Edits to an antibody Fv modelled against a GIY-YIG nuclease family protein

The target was a GIY-YIG nuclease family protein from Eubacteriales, or possibly one domain of it. The site was a largely helical surface near its C-terminus, mixing hydrophobic and charged residues. All structures and effects on binding were estimates from a structure prediction model, not measurements.

Target sequence: MEWTLYLLKCADGSIYTGITKDLERRLRNHQEGKGAKYTRGRHPFSLHFTYKGLTYRQALQLEYIIRRLPHDKKEDLARYGTDYVLGLLTEK

Starting Fv: VH: EVQLQQSGAELVKAGASVKLSCPASGLTSTFSMAHWVKQRPEQGLEWIGRISFFLGETKFDPKFQGKATITADTSSNTAYLQLSSLTSEDTAVYYCARVRRYHLAYWGQGTTLTVSS VL: DIQMTQSSSSFSVSLGDRVTITCKATEDGSKGLAWYQQKPGSAPRLLISGASKLETGVPSRFSGSGSGKDYTLSITSLQTEDVATYYCQQESKTSTTFGGGTKLEIK

Predicted starting complex, target first:
Amino acid sequence: MEWTLYLLKCADGSIYTGITKDLERRLRNHQEGKGAKYTRGRHPFSLHFTYKGLTYRQALQLEYIIRRLPHDKKEDLARYGTDYVLGLLTEK
Amino acid sequence: EVQLQQSGAELVKAGASVKLSCPASGLTSTFSMAHWVKQRPEQGLEWIGRISFFLGETKFDPKFQGKATITADTSSNTAYLQLSSLTSEDTAVYYCARVRRYHLAYWGQGTTLTVSS
Amino acid sequence: DIQMTQSSSSFSVSLGDRVTITCKATEDGSKGLAWYQQKPGSAPRLLISGASKLETGVPSRFSGSGSGKDYTLSITSLQTEDVATYYCQQESKTSTTFGGGTKLEIK
Repeated sequence: MEWTLYLLKCADGSIYTGITKDLERRLRNHQEGKGAKYTRGRHPFSLHFTYKGLTYRQALQLEYIIRRLPHDKKEDLARYGTDYVLGLLTEK
Repeated sequence: EVQLQQSGAELVKAGASVKLSCPASGLTSTFSMAHWVKQRPEQGLEWIGRISFFLGETKFDPKFQGKATITADTSSNTAYLQLSSLTSEDTAVYYCARVRRYHLAYWGQGTTLTVSS
Repeated sequence: DIQMTQSSSSFSVSLGDRVTITCKATEDGSKGLAWYQQKPGSAPRLLISGASKLETGVPSRFSGSGSGKDYTLSITSLQTEDVATYYCQQESKTSTTFGGGTKLEIK
């Protein structure tokens, strides 16, 4: 079963990072206030970025990494794609 | 010291396939990306494609769709380029490169491929 | 599909010259722009990342500038070892593109 990483832009400008196997249902839950505790009270939402076709392990690892990024780097992810984020993790 | 030691020169008949290798040392493979670049004699650099070791995902220049296959082996820290249905147009030097942050910081020495009739 | 155009395919130059090489992109992808040097028989070498950051070991006579779609590589006081072909490179979400290259030749 295929996992999707998604970034949700909240009304206050903050960015929520999540993973799901059913993006449409998950987005509906957020819009209806049944989503994550973090997103309650921050309606309306817009979908900022998605990446589909992940294994569960890949989705979890990306979620962990991306959640810890500063806001401007999360904005850069939407502009430049996952290669940008993965490049930040490569060093010498 | 980072080193990319590409496989040796190849002489291959037209119509056949070839698989080039690019093992790397001195860097980790987990989040790494490898690129392949073609250079015909006296010509410029042509990007073929790249692979993410983490995602297993490839991207290709459209002109190499169906010609090139890129794979990677995380455990051996090696990227591969396979070229199919070889013609004289495939005669070139093939470079592999690895990304540091956003750019191709580490390059192999190149593998010369000659396609004979 | 980002495309890169370098303004000249070759320059005839003299030692000590100030040399300026330009690169123009069809789209703004500036975080991916880099400059590479390639000498005959050798692999390319990354000189400049992020349009203007010199890589370790690159002489200070090299500099890069530009943003958006227009970029410049400059060499002050050209040295013998600087005779090479120079490529710009930038990436989009879907692809990576090299410029056509600019070859420096001693006149």

Numbering is sequential along each chain. H: and L: mark the binder's heavy and light chains, and unprefixed residues belong to the target. Each round edited the running best, initially the starting Fv.

In round 1, the H:M33Y variant was predicted to be a weaker binder than the running best. H:Met33, in CDR-H1, had packed against Asp83 and Leu86, whereas the variant could not be placed on the target reliably. A rigid aromatic ring may have been too bulky for that space. The edit was dropped.

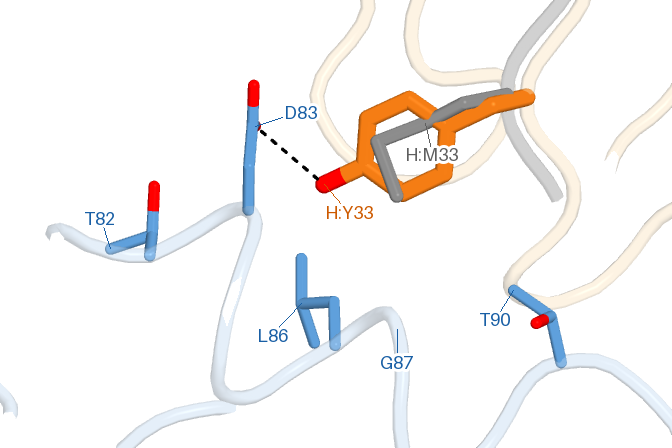
H:M33Y near Asp83, Leu86 and Thr90, with the old side chain gray, the new one orange and target residues blue. Here and below, any dashes link polar atoms that lie close in one sampled model; the discussion ignores those that don't recur across predictions.

Round 2 combined H:F31S, H:R50G and H:Y102A, and the predicted result was a large loss in affinity. H:Phe31 had rested on Ile65, Leu86 and Leu89, H:Arg50 had formed a salt bridge with Asp83, and H:Tyr102 had covered Tyr84 and Leu88. The variant's binding position was uncertain. Shrinking these side chains presumably sacrificed both packing and charge pairing, in unknown proportions. None was kept.

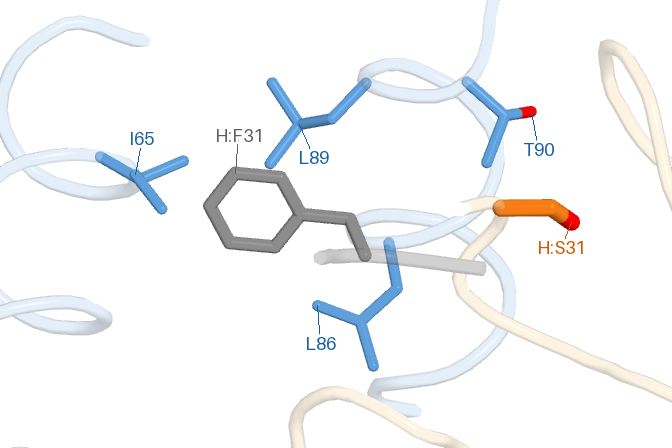
H:F31S, with the variant laid onto the earlier pose, near Ile65, Leu86 and Leu89.

Round 3 tested L:S92L, which was computed to bind better than the running best. L:Ser92, in CDR-L3, had made no lasting contact, but leucine packed against Tyr80 and Tyr84. Covering these rings with a nonpolar side chain apparently outweighed the loss of L:Lys93's contacts with Ala78 and Arg79. The edit was carried forward.

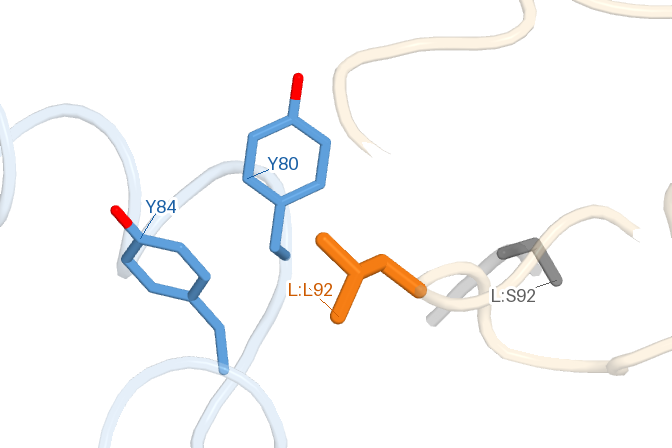
L:S92L beside Tyr80 and Tyr84, with the old binder laid onto the new pose.

In round 4, H:M33I, H:R101N and H:Y102L together were predicted to leave the binder holding the target more tightly. H:Ile33 packed on Asp83 as methionine had. In CDR-H3, H:Asn101 kept the backbone hydrogen bond to Gly87 but gave up arginine's bond to Thr90 and salt bridge with Glu91; H:Val99 and H:Arg100 picked up contacts with those residues. H:Leu102 reached Tyr80 as well as Tyr84, while L:Lys31 stopped packing on Tyr84. Broader coverage of the tyrosines may have helped, although no edit was isolated. All three were kept.

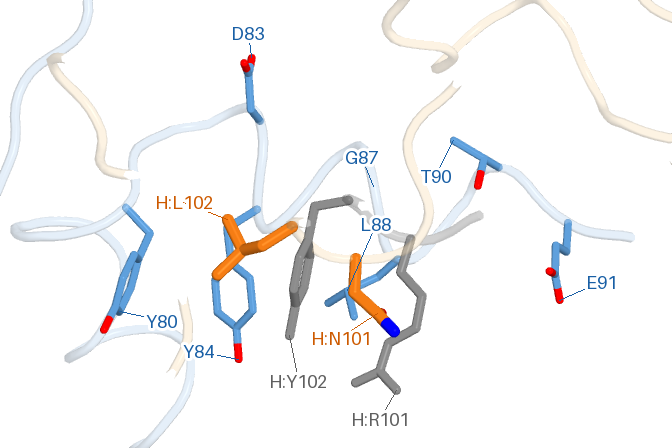
H:R101N and H:Y102L near Tyr80, Tyr84, Gly87 and Glu91.

In round 5, predicted binding of the H:E57M variant was severely impaired. H:Glu57, in CDR-H2, had packed against Tyr51 and hydrogen-bonded to it. Methionine preserved the packing and added contact with Gly53, and H:Leu55 reached Gln58, but the hydrogen bond disappeared. This suggested that Tyr51 needed a polar partner more than extra nonpolar contact. Glutamate was retained.

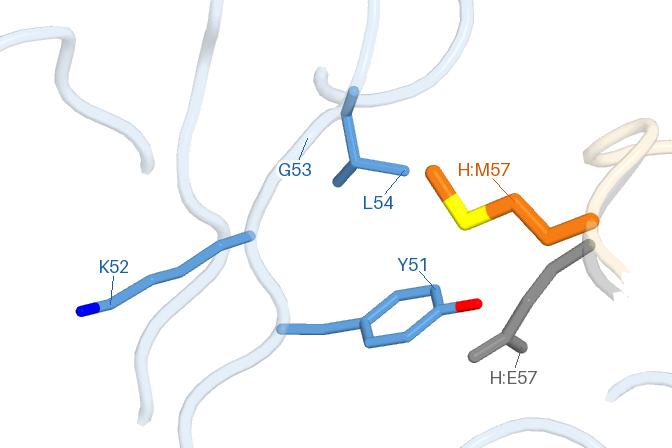
H:E57M near Tyr51, Gly53 and Leu54.

Round 6 introduced L:T94N, which was expected to leave binding essentially unchanged. L:Thr94 had not engaged the target consistently. Asparagine packed on Gly81 and Asp83 and hydrogen-bonded to Thr82 and to the backbone of Tyr80, Thr82 and Asp83. L:Lys93 traded packing for a backbone bond to Tyr80, and H:Ile33 reached Leu86. The new bonds may only have repaid the cost of removing water from polar groups. The running best stood.

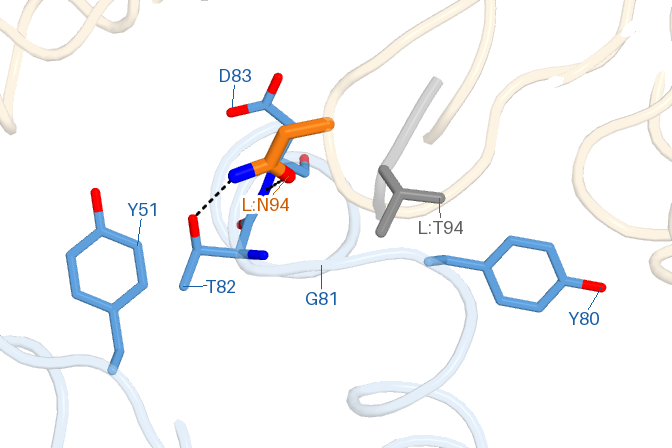
L:T94N beside Tyr80, Gly81, Thr82 and Asp83, with the old binder laid onto the new pose.

In round 7, the variant carrying H:T30K, L:E91H and L:T94N was modelled as a stronger binder than the running best. L:Glu91 had placed a negative charge near Asp83, whereas histidine packed against it. H:Lys30 only grazed Gln61, where threonine had made no stable contact. L:Asn94 repeated its earlier bonds, and H:Leu27 gained packing on the target's Glu91. Since L:T94N alone had been neutral, relief of charge repulsion was a plausible explanation, though not separately tested. All three edits were carried forward.

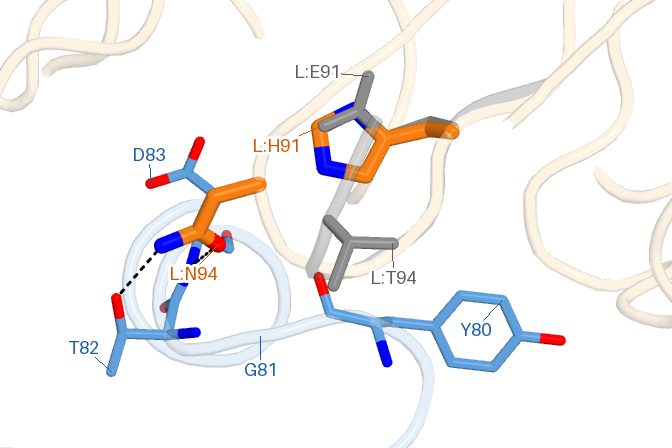
L:T94N and L:E91H near Tyr80, Thr82 and Asp83, with the old binder laid onto the new pose.

Round 8 combined H:L55V, L:G29T and L:H91G, for a predicted loss in affinity. H:Leu55 had packed on Tyr51 and Leu86, but the shorter valine only brushed Tyr51, Leu54 and Gln58. L:Gly91 no longer reached Asp83, and L:Thr29 lacked glycine's faint contact with Arg79 and Tyr80. H:Thr28 also lost its hydrogen bonds to Thr90. Gains elsewhere, including a salt bridge from H:Lys59 to Asp83, apparently did not compensate, and the edits were discarded.

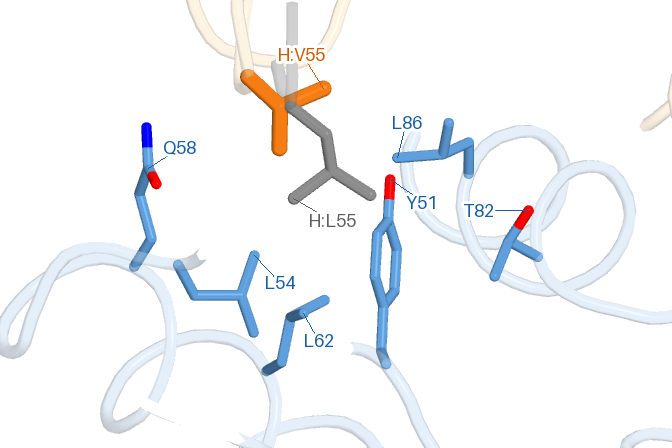
H:L55V near Tyr51, Leu54, Gln58 and Leu86.

Round 9 tested L:S52T, whose computed binding was about equivalent to that of the running best. Neither serine nor threonine at this CDR-L2 position held contact with the target, so the added methyl group presumably had nothing to act on. It was not adopted.

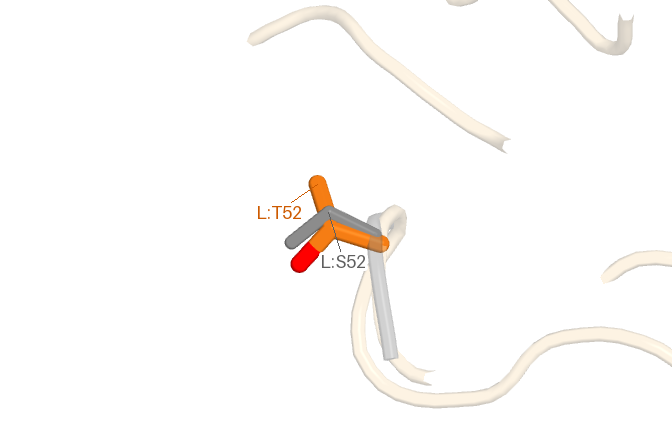
L:S52T, with no target residue close enough to be drawn.

In round 10, H:F54Y, H:L55Y and L:N94R were expected to leave the binder holding the target less tightly. H:Tyr54 kept phenylalanine's contacts with Gln58 and Gln61 but lost Leu62 and Leu86. H:Tyr55 packed on those leucines, Leu54 and Gln58, leaving Tyr51. L:Arg94 made none of asparagine's bonds, and H:Ser29 contacted Thr90 as H:Thr28 let go. The larger, more polar rings may have fitted this hydrophobic patch poorly, but the causes could not be separated. The set was dropped.

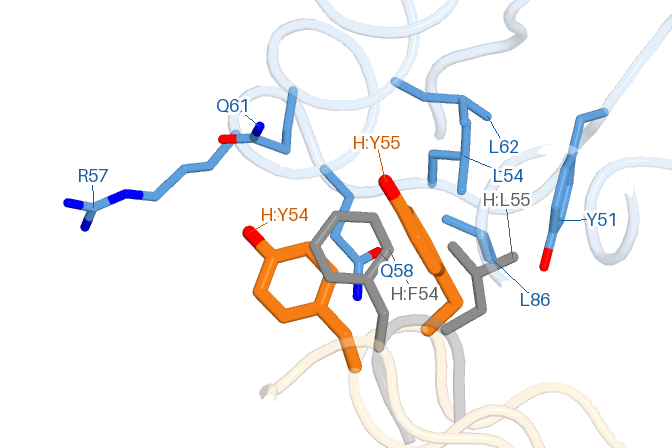
H:L55Y and H:F54Y near Tyr51, Gln58, Leu62 and Leu86.

In round 11, the variant with H:N101L, H:Y106R and L:N94S had impaired predicted binding. H:Leu101 preserved the backbone bond to Gly87 and added packing on Leu88. However, H:Tyr106 had hydrogen-bonded to Glu91, which arginine scarcely reached despite its opposite charge. L:Ser94 lost asparagine's contacts, and H:Leu27 and H:Thr28 lost theirs with Glu91 and Thr90. These losses seemingly outweighed the added packing, and nothing was kept.

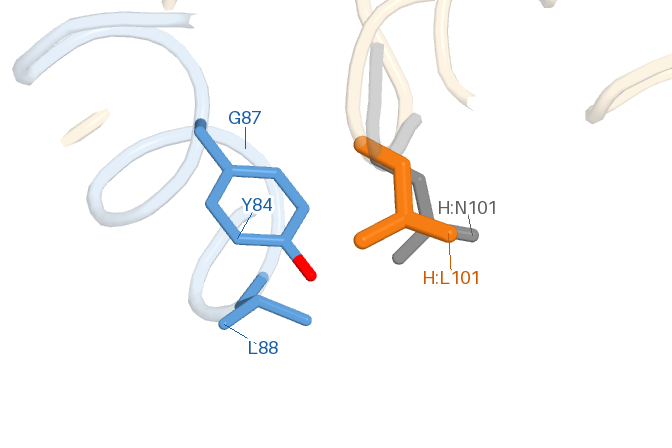
H:N101L near Tyr84, Gly87 and Leu88.

Round 12 introduced H:Y106N, which was expected to weaken binding greatly. Asparagine lost tyrosine's hydrogen bond to Glu91, and the contacts of H:Leu27 with Glu91 and H:Thr28 with Thr90 went too. Together with the arginine variant, this suggested that polarity alone was insufficient: the tyrosine ring may both position its hydroxyl and support CDR-H1. Tyrosine was retained.

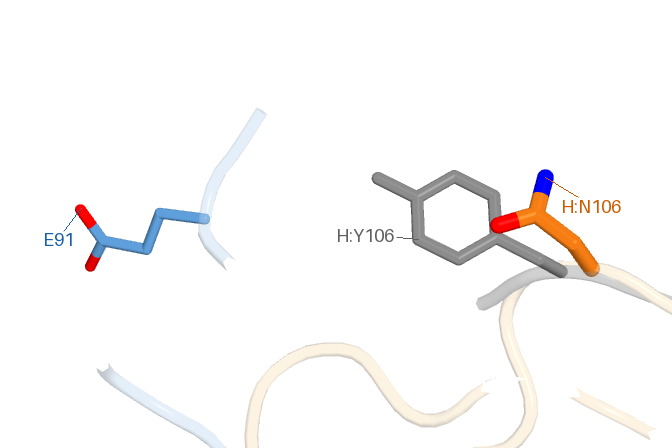
H:Y106N near the target's Glu91.

In round 13, the variant with H:F31I, L:H91K and L:L92W was predicted to be a much weaker binder than the running best. H:Ile31 contacted Leu89 and Thr90 but lost Ile65 and Leu86. L:Lys91 left Asp83 and only skimmed Tyr80, forming no salt bridge. L:Trp92 kept leucine's packing on Arg79 but not Tyr80. H:Leu27 and H:Thr28 again lost contacts. Poorer shape matching at several points was the likely cause, and the edits were rejected.

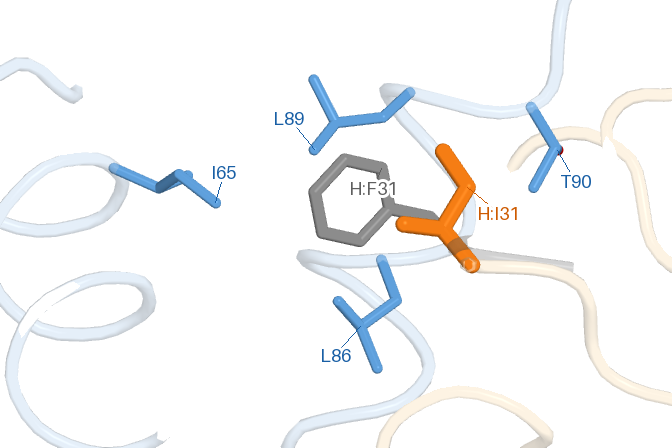
H:F31I near Ile65, Leu86, Leu89 and Thr90.

Round 14 combined H:T28D, H:F31Y and H:L102Y, and the variant was predicted to have lower affinity. H:Thr28 had bonded to the backbone of Leu89 and Thr90 and packed on Lys92, while aspartate made no persistent contact. H:Tyr31 preserved phenylalanine's packing, and H:Tyr102 kept leucine's partners while adding Asp83 and a bond to the Tyr80 backbone. H:Leu27 and H:Tyr106 lost Glu91, and L:Lys31 lost its salt bridge with Asp72. The lost contacts with the target's tail may have been responsible. None was adopted.

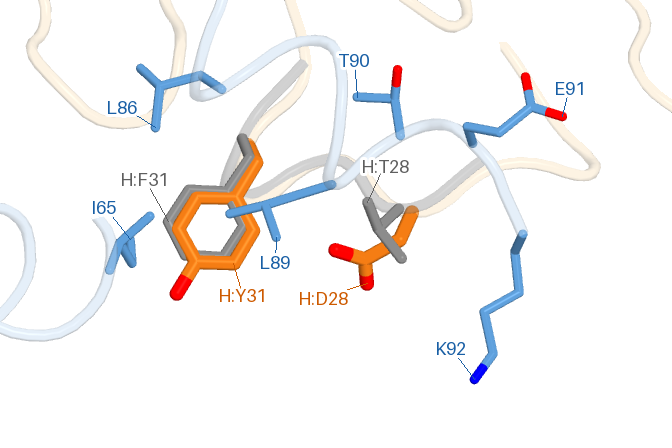
H:F31Y and H:T28D near Ile65, Leu89, Thr90 and Lys92.

In round 15, H:F31M, H:R100G and L:G32A together were computed to bind far worse than the running best. H:Met31 kept Leu86 and Leu89 and gained a backbone bond to Thr90, but lost Ile65. H:Gly100 gave up arginine's packing and salt bridge with Glu91, and H:Leu27 and H:Thr28 lost contacts too. Added packing by L:Ala32 on Tyr80 and by H:Leu102 on Gly87 and Leu88 apparently fell short of compensating. The edits were dropped.

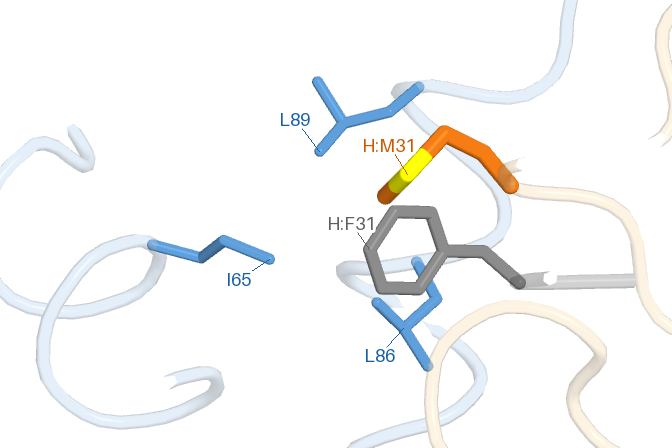
H:F31M near Ile65, Leu86 and Leu89.

The best design overall came from round 7 and carried H:T30K, H:M33I, H:R101N, H:Y102L, L:E91H, L:S92L and L:T94N. It was predicted to bind far better than the starting Fv, with a confidently modelled interface.

Final Fv: VH: EVQLQQSGAELVKAGASVKLSCPASGLTSKFSIAHWVKQRPEQGLEWIGRISFFLGETKFDPKFQGKATITADTSSNTAYLQLSSLTSEDTAVYYCARVRNLHLAYWGQGTTLTVSS VL: DIQMTQSSSSFSVSLGDRVTITCKATEDGSKGLAWYQQKPGSAPRLLISGASKLETGVPSRFSGSGSGKDYTLSITSLQTEDVATYYCQQHLKNSTTFGGGTKLEIK

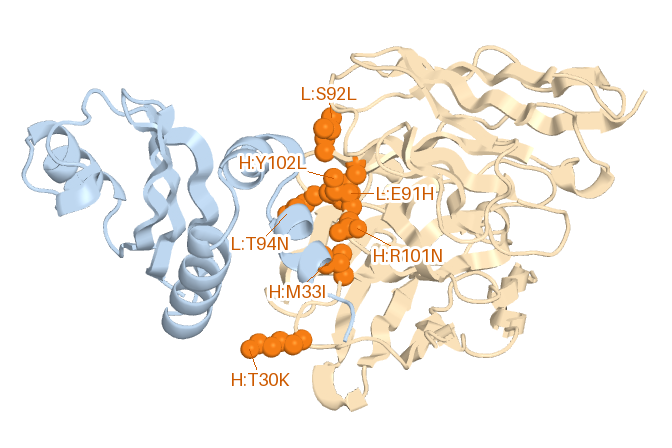
The whole final complex, with the target pale blue, the binder pale orange and side chains that differ from the start as orange spheres.

The predictions favored nonpolar cover for two target patches: leucines at L:92 and H:102 over the Tyr80 and Tyr84 region, and H:Phe31, H:Phe54 and H:Leu55 around Leu62, Ile65, Leu86 and Leu89. They favored hydrogen-bonding partners for Tyr51 and Glu91, supplied by H:Glu57 and H:Tyr106, with H:Arg100 and H:Thr28 also holding the tail. Around Asp83, the preferred design offered positive H:Arg50, aliphatic H:Ile33 and histidine in place of an acid at L:91. Single edits supported L:Leu92, H:Glu57 and H:Tyr106 most directly, while the other preferences rested on combined edits and contacts. The predictions disfavored tyrosine at H:33, removing the hydrogen bonds to Tyr51 or Glu91, and shrinking side chains that already reached the target.